A two-helix minibinder on a GAF domain-containing protein

The surface this binder covers is mostly helical, a patch of leucines bordered by charged side chains, with a short strand and some loops at its edges. It belongs to a GAF domain-containing protein from Allokutzneria. Every structure and binding change described here is a computed prediction, not a measurement.

Target sequence: MQQCELVDEVREAVREPGCPRLRASLVADLVRSVTGFHWVGIYQASPSAVELLAWSGLPGPAHPRFPLAENLTLEAVRQAKPLVCNDVAGDPRYVAASDKIGSEVIVPVVEDGRVLGTLDVEDCRPGAFTDALVAKLLAIAAELVPLYEEQHALD

Starting binder sequence: MTLSELLEIYVFVSQQHMAREGAYEYYKDIDKEKAAEIMREIQAADRMKKALRQAMRKVRKAR

Folding the sequences together gives this model.
Amino acid sequence: MQQCELVDEVREAVREPGCPRLRASLVADLVRSVTGFHWVGIYQASPSAVELLAWSGLPGPAHPRFPLAENLTLEAVRQAKPLVCNDVAGDPRYVAASDKIGSEVIVPVVEDGRVLGTLDVEDCRPGAFTDALVAKLLAIAAELVPLYEEQHALD
Amino acid sequence: MTLSELLEIYVFVSQQHMAREGAYEYYKDIDKEKAAEIMREIQAADRMKKALRQAMRKVRKAR
């Protein structure tokens, strides 16, 4: 599936009826299935923490809720920009989720300068996230804003 | 079936798919016949997920 087709399919998935957790589950699984990355998670941000809405990949969520402290997630939220760690073993900001992960990218979902949540992507290979892949993930994250809005009654 | 019901089924199937991915990694170097059976289940789950997305699109368009 081409990059533009994935972005369009994510846009459709985000707008399905159902609670945000179920729609986020569809999105996370779709992104992982098309990109082949090891793990994809979607988080909701609050002033003090992030909480996992949905994920796709193994193992299951190691950190379903964690504080916005001095870690990669806080930095991504603070800057409202993607944070790429292509060597997690050498980065003290990385919060270990699994010993099999070599790289991670945290892409904030931003609306009007506010970070609503993050799209977190992990892979076993160090160096998995090129500038081109990060740009694609940023385009996907931009489509996730409706996950954080009040759901319309569609059924 | 409603879109909500289809979405719930999709999420269930994706969890079954992930469980079989884990089982495949365990058996792939231990029992080739078991691993091959699991791979067929993974492929079936992939087909189910595709069909469910198509069904959701059809129901959405019919509204």
């Amino acid at each position: 599936m081409q990059q533009c087709e994935l972005v369009d399919e994510v846009r459709e998935a985000v707008r399905e009826p159902g609670c945000p957790r179920l729609r986020a589950s569809l999105v996370a699984d779709l992104v992982r299935s098309v990109t082949g990355f090891h793990w994809v998670g979607i988080y909701q941000a609050s002033p003090s923490a992030v909480e996992l809405l949905a994920w796709s990949g193994l193992p299951g969520p190691a950190h379903p809720r964690f504080p916005l402290a001095e870690n990669l997630t806080l930095e991504a939220v603070r800057q409202a920009k993607p944070l790429v760690c292509n060597d997690v073993a050498g980065d003290p900001r990385y919060v270990a989720a699994s010993d099999k992960i070599g790289s991670e990218v945290i892409v904030p979902v931003v609306e009007d300068g506010r970070v609503l949540g993050t799209l977190d992507v992990e892979d076993c290979r160090p160096g998995a996230f090129t500038d081109a892949l990060v740009a694609k993930l940023l385009a996907i994250a931009a489509e996730l804003v409706p996950l954080y809005e009040e759901q319309h009654a569609l059924d | 079936m409603t879109l909500s019901e289809l979405l719930e089924i999709y999420v269930f199937v994706s969890q079954q798919h992930m469980a079989r991915e884990g089982a495949y990694e365990y058996y792939k170097d231990i029992d080739k016949e078991k691993a091959a059976e699991i791979m067929r289940e993974i492929q079936a789950a992939d087909r189910m997920k595709k069909a469910l997305r198509q069904a959701m699109r059809k129901v959405r368009k019919a509204r």

The binder has 63 residues and two helices. Its Leu7, Tyr10, Val11 and Met56 cover the area around target Leu22 and Leu26, while its charged side chains pair with target Glu9, Glu12, Glu16, Asp29 and Arg32. Each step ranks a variant against the baseline, the best design so far, which at first is the starting binder.

Step 1 changes arginine 60 to leucine, and in this variant the predicted interaction with the target weakens. Arg60, on the second helix, forms salt bridges with target Glu12 and Glu16. The variant has no reliable placement on the target, but leucine cannot pair with these acids, which probably explains the loss.

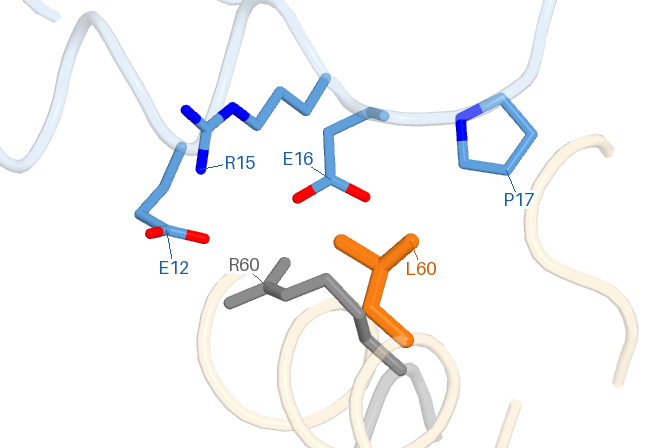
Arginine 60 to leucine near target Glu12 and Glu16, with the old side chain gray, the new one orange and target residues blue. These views use one predicted model apiece and draw its polar contacts as dashes; some don't hold up in repeat predictions, and the text doesn't count them.

Step 2, lysine 49 to arginine, is flagged for a possible loss of predicted affinity. Lys49, also on the second helix, makes a salt bridge with target Asp29. Arginine keeps the charge, so its broader, longer side chain may fit less well, though the modelled complex is too uncertain to show this.

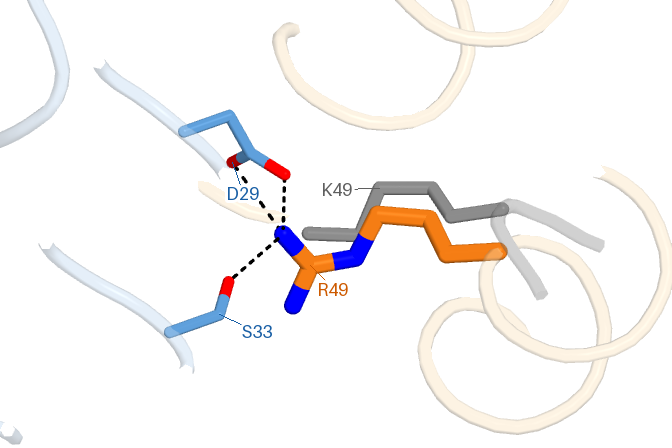
Lysine 49 to arginine, with target Asp29 and Ser33.

Step 3 takes methionine 18 to lysine, and the expectation is weaker binding. Met18, on the first helix, rests against target Ser56 and Gly57, where the strand ends. Lysine's contacts are unresolved, but it plausibly brings a charge to a spot better suited to nonpolar packing.

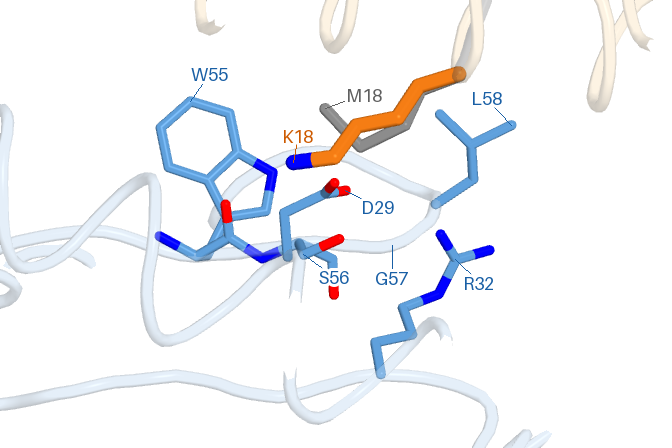
Methionine 18 to lysine, overlaid on the baseline pose, with target Trp55, Ser56 and Gly57.

In step 4, glutamate 21 to tyrosine, the modelled interaction weakens. Glu21 reaches from the first helix to form a salt bridge with target Arg32. No dependable structure emerges for the variant, and the likely cost is giving up that charge pair for a neutral ring.

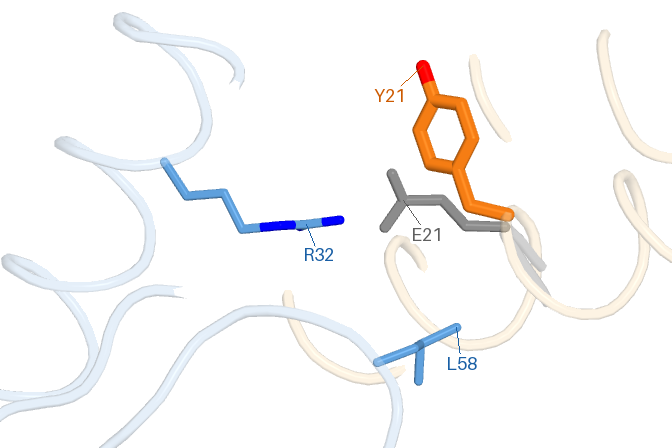
Glutamate 21 to tyrosine, overlaid on the baseline pose, with target Arg32 and Leu58.

Step 5, methionine 56 to serine, registers as a possible drop in computed affinity. Met56 lies on the second helix against target Leu26. Serine is short and polar and presumably leaves that leucine less covered, although the variant cannot be positioned with confidence.

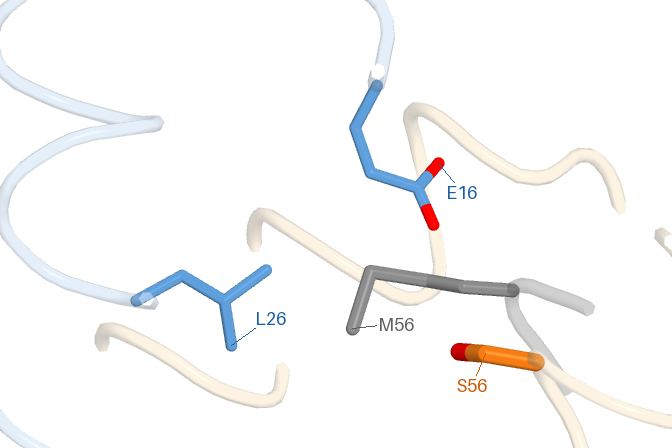
Methionine 56 to serine, with target Glu16 and Leu26.

Step 6, methionine 56 to glutamate, is expected to weaken binding greatly. Again there are no trustworthy new contacts. Glutamate would put a negative charge beside nonpolar target Leu26 and near acidic Glu16, which may be why it fares worse than serine.

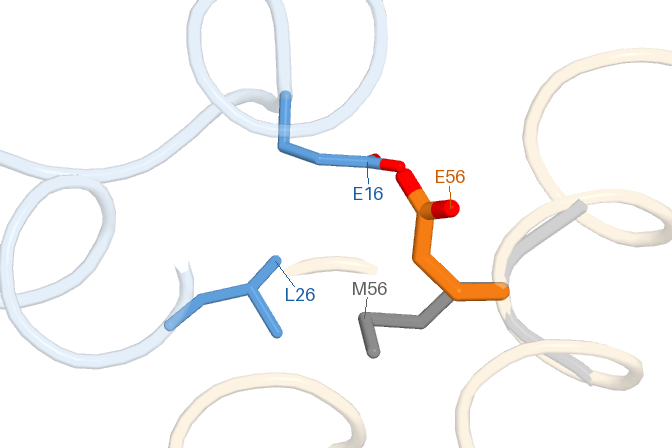
Methionine 56 to glutamate, overlaid on the baseline pose, with target Glu16 and Leu26.

In step 7, threonine 2 to histidine, the predicted interaction stays about the same. This position precedes the first helix, and neither side chain keeps a lasting contact with the target. The baseline retains threonine.

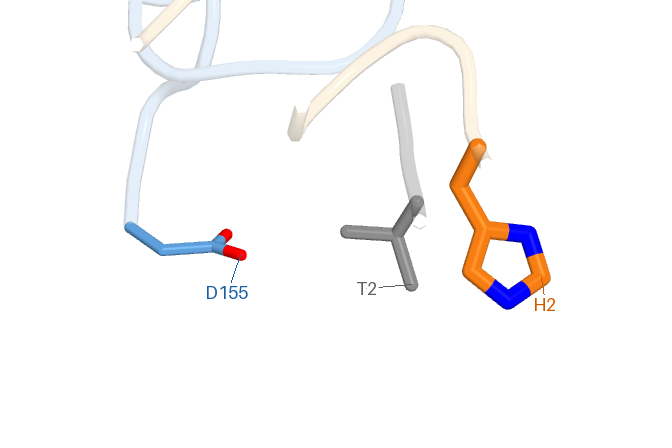
Threonine 2 to histidine, with target Asp155.

Step 8, lysine 49 to leucine, is flagged for a possible loss of predicted affinity. Leucine offers hydrocarbon, as lysine's stem does, but has no charge to pair with target Asp29. That is a reasonable explanation, though how the variant sits is unclear.

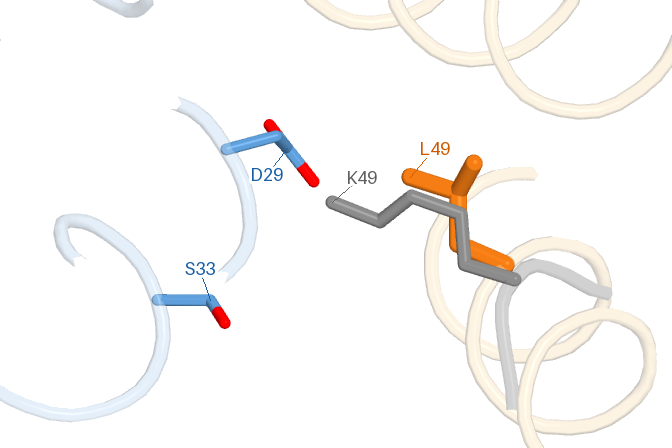
Lysine 49 to leucine, with target Asp29 and Ser33.

Step 9 changes lysine 49 to asparagine, and much weaker binding is expected. The complex is poorly defined, but asparagine lacks both the charge and the reach that lysine brings to target Asp29. Taken with arginine and leucine, this suggests that shape and charge both matter here.

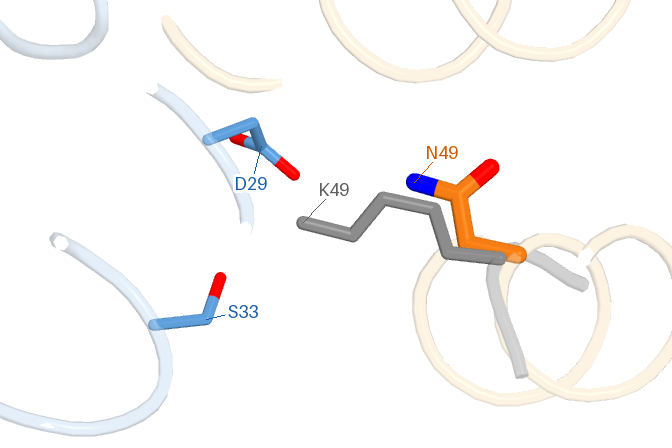
Lysine 49 to asparagine, overlaid on the baseline pose, with target Asp29 and Ser33.

In step 10, methionine 56 to isoleucine, the computed interaction weakens. Isoleucine loses methionine's contact with target Leu26 and finds no stable replacement. The first helix's contacts also shift: binder Leu3 leaves target Pro17, and binder Leu7 trades target Leu22 and Arg23 for Glu16. Binder Val11 gains target Leu26, and binder Ser14 gains a hydrogen bond to target Asp29. Being nonpolar seems insufficient at position 56, where methionine's longer, unbranched chain may fit better.

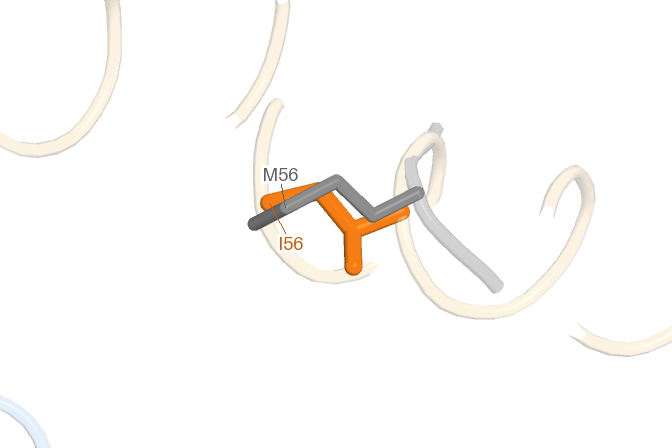
Methionine 56 to isoleucine, with the old binder overlaid on the new pose and no target residue near enough to draw.

Step 11, arginine 53 to tyrosine, is flagged for a large gain in predicted affinity. Arg53, on the second helix, offers a salt bridge to target Glu9. Tyrosine keeps that partner through a hydrogen bond and also lies against target Met1, Glu9, Leu26 and Leu30. Binder Met56 meanwhile moves from target Leu26 to Glu16. The ring appears to cover the leucine patch while its hydroxyl serves the acidic border. This variant becomes the baseline.

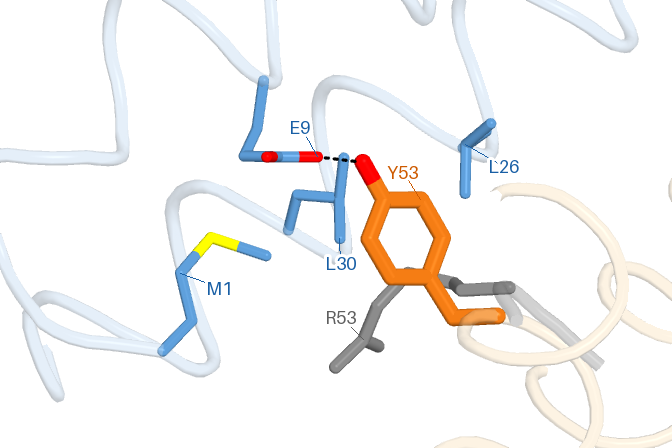
Arginine 53 to tyrosine, with target Met1, Glu9, Leu26 and Leu30.

Step 12, serine 14 to leucine, is expected to strengthen binding. In the current baseline, Ser14 on the first helix hydrogen-bonds to target Asp29. Leucine instead nestles against target Ser25 and Asp29, and binder Met18 now reaches target Trp55. The added packing apparently outweighs the lost hydrogen bond, and Leu14 joins Tyr53 in the baseline.

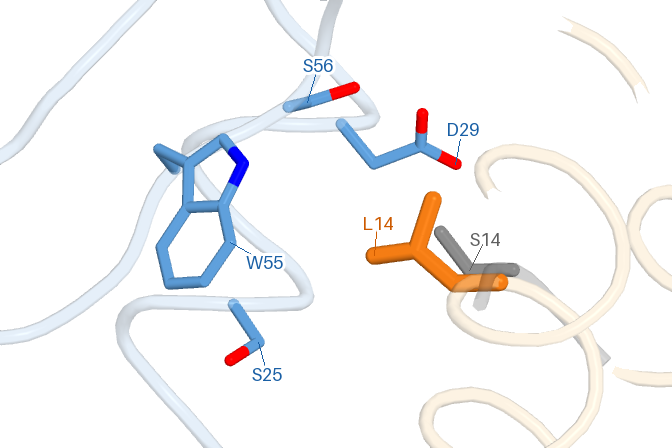
Serine 14 to leucine, with target Ser25, Asp29, Trp55 and Ser56.

Step 13 returns tyrosine 53 to arginine, and the modelled interaction weakens. Of tyrosine's target partners, arginine keeps only Leu30, and it does not recover its earlier bridge to Glu9. Binder Met56 swings back from target Glu16 to Leu26, and salt bridges from binder Glu25 to target Lys100 and from binder Arg60 to target Glu9 disappear. The ring thus seems valuable even with Leu14 present, and Tyr53 stays.

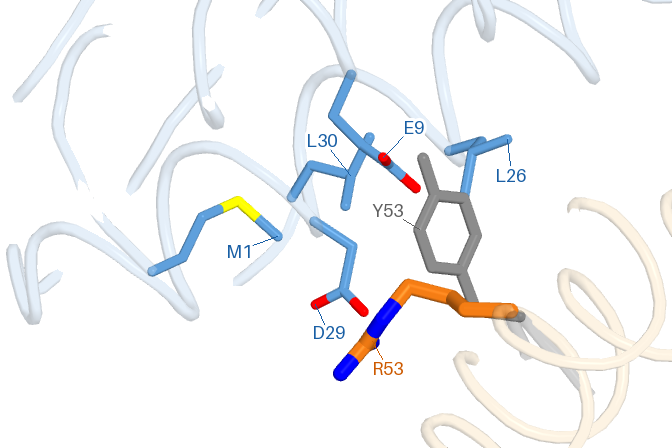
Tyrosine 53 to arginine, with target Met1, Glu9, Leu26 and Leu30.

Step 14, leucine 3 to tryptophan, registers as a possible gain in computed affinity. Leu3, at the start of the first helix, touches only target Pro17, whereas tryptophan spreads across Ala13, Glu16 and Pro17. Around target Glu16, binder Arg63 gains a salt bridge, Arg60 exchanges its bridge for packing, and Met56 loses contact. Binder Leu7 also parts from target Arg23. The broad ring's extra coverage is the likeliest benefit, and Trp3 is carried forward.

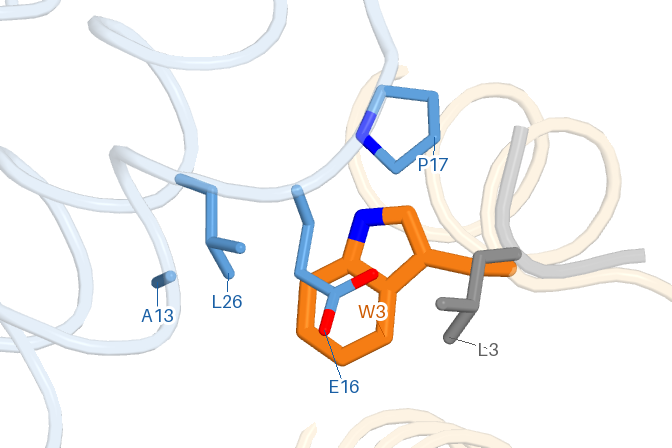
Leucine 3 to tryptophan, with target Ala13, Glu16 and Pro17.

Step 15, arginine 57 to leucine, is expected to leave binding roughly unchanged. Arg57, on the second helix, lies against target Glu9 and forms a salt bridge with it, while leucine only grazes it. Binder Trp3 also loses target Ala13, and binder Arg60 loses target Glu16. The contacts do not explain why this costs so little. The baseline keeps Arg57.

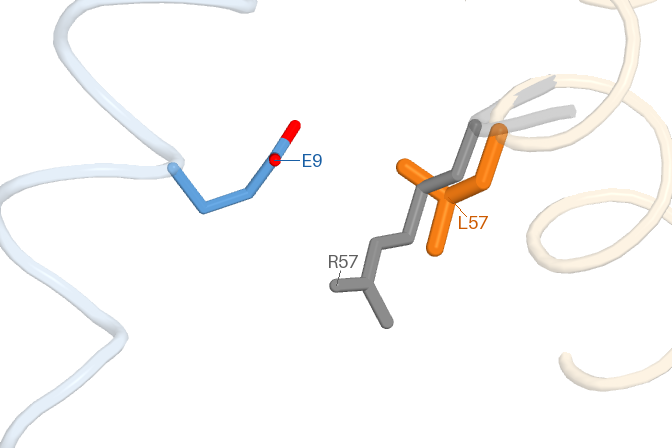
Arginine 57 to leucine, with target Glu9.

In step 16, arginine 60 to lysine, the predicted interaction is essentially preserved. Arg60 now bridges to target Glu9 and leans on Glu12 and Glu16. Lysine gives up Glu9 but both touches and forms salt bridges with Glu12 and Glu16, and binder Lys28 is no longer close to the like-charged target Lys100. Either positive side chain seems to suit this acidic cluster, and the baseline keeps Arg60.

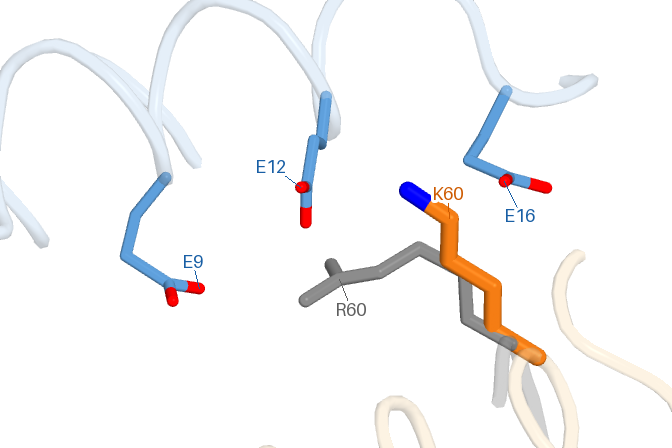
Arginine 60 to lysine, with target Glu9, Glu12 and Glu16.

The best design overall combines arginine 53 to tyrosine, serine 14 to leucine and leucine 3 to tryptophan. It ranks far above the start, and its interface is predicted with confidence.

Final binder sequence: MTWSELLEIYVFVLQQHMAREGAYEYYKDIDKEKAAEIMREIQAADRMKKALYQAMRKVRKAR

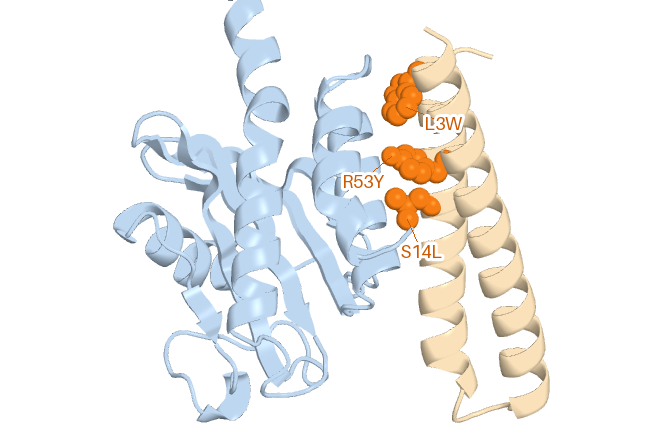
The whole final complex, with the target pale blue, the binder pale orange and side chains that differ from the start as orange spheres.

Against this target, the predictions favor broad nonpolar coverage with matched charges around it. On the binder, that means tyrosine at 53 spanning the target's leucine patch and Glu9, leucine at 14 against target Ser25 and Asp29, tryptophan at 3 over target Pro17, and methionine at 18 along the strand. Binder Leu7, Tyr10 and Val11 complete the core, though no edit tests them. At the border, the predictions favor lysine at 49 for target Asp29, glutamate at 21 for target Arg32, and arginine or lysine at 60 for the target's glutamates. Binder positions 2 and 57 tolerate the edits tried.

The predictions argue against removing the charge at 21, 49 or 60, using arginine at 49 or 53, and introducing lysine at 18. At 56, tested only in the starting binder, they prefer methionine to serine, isoleucine and especially glutamate.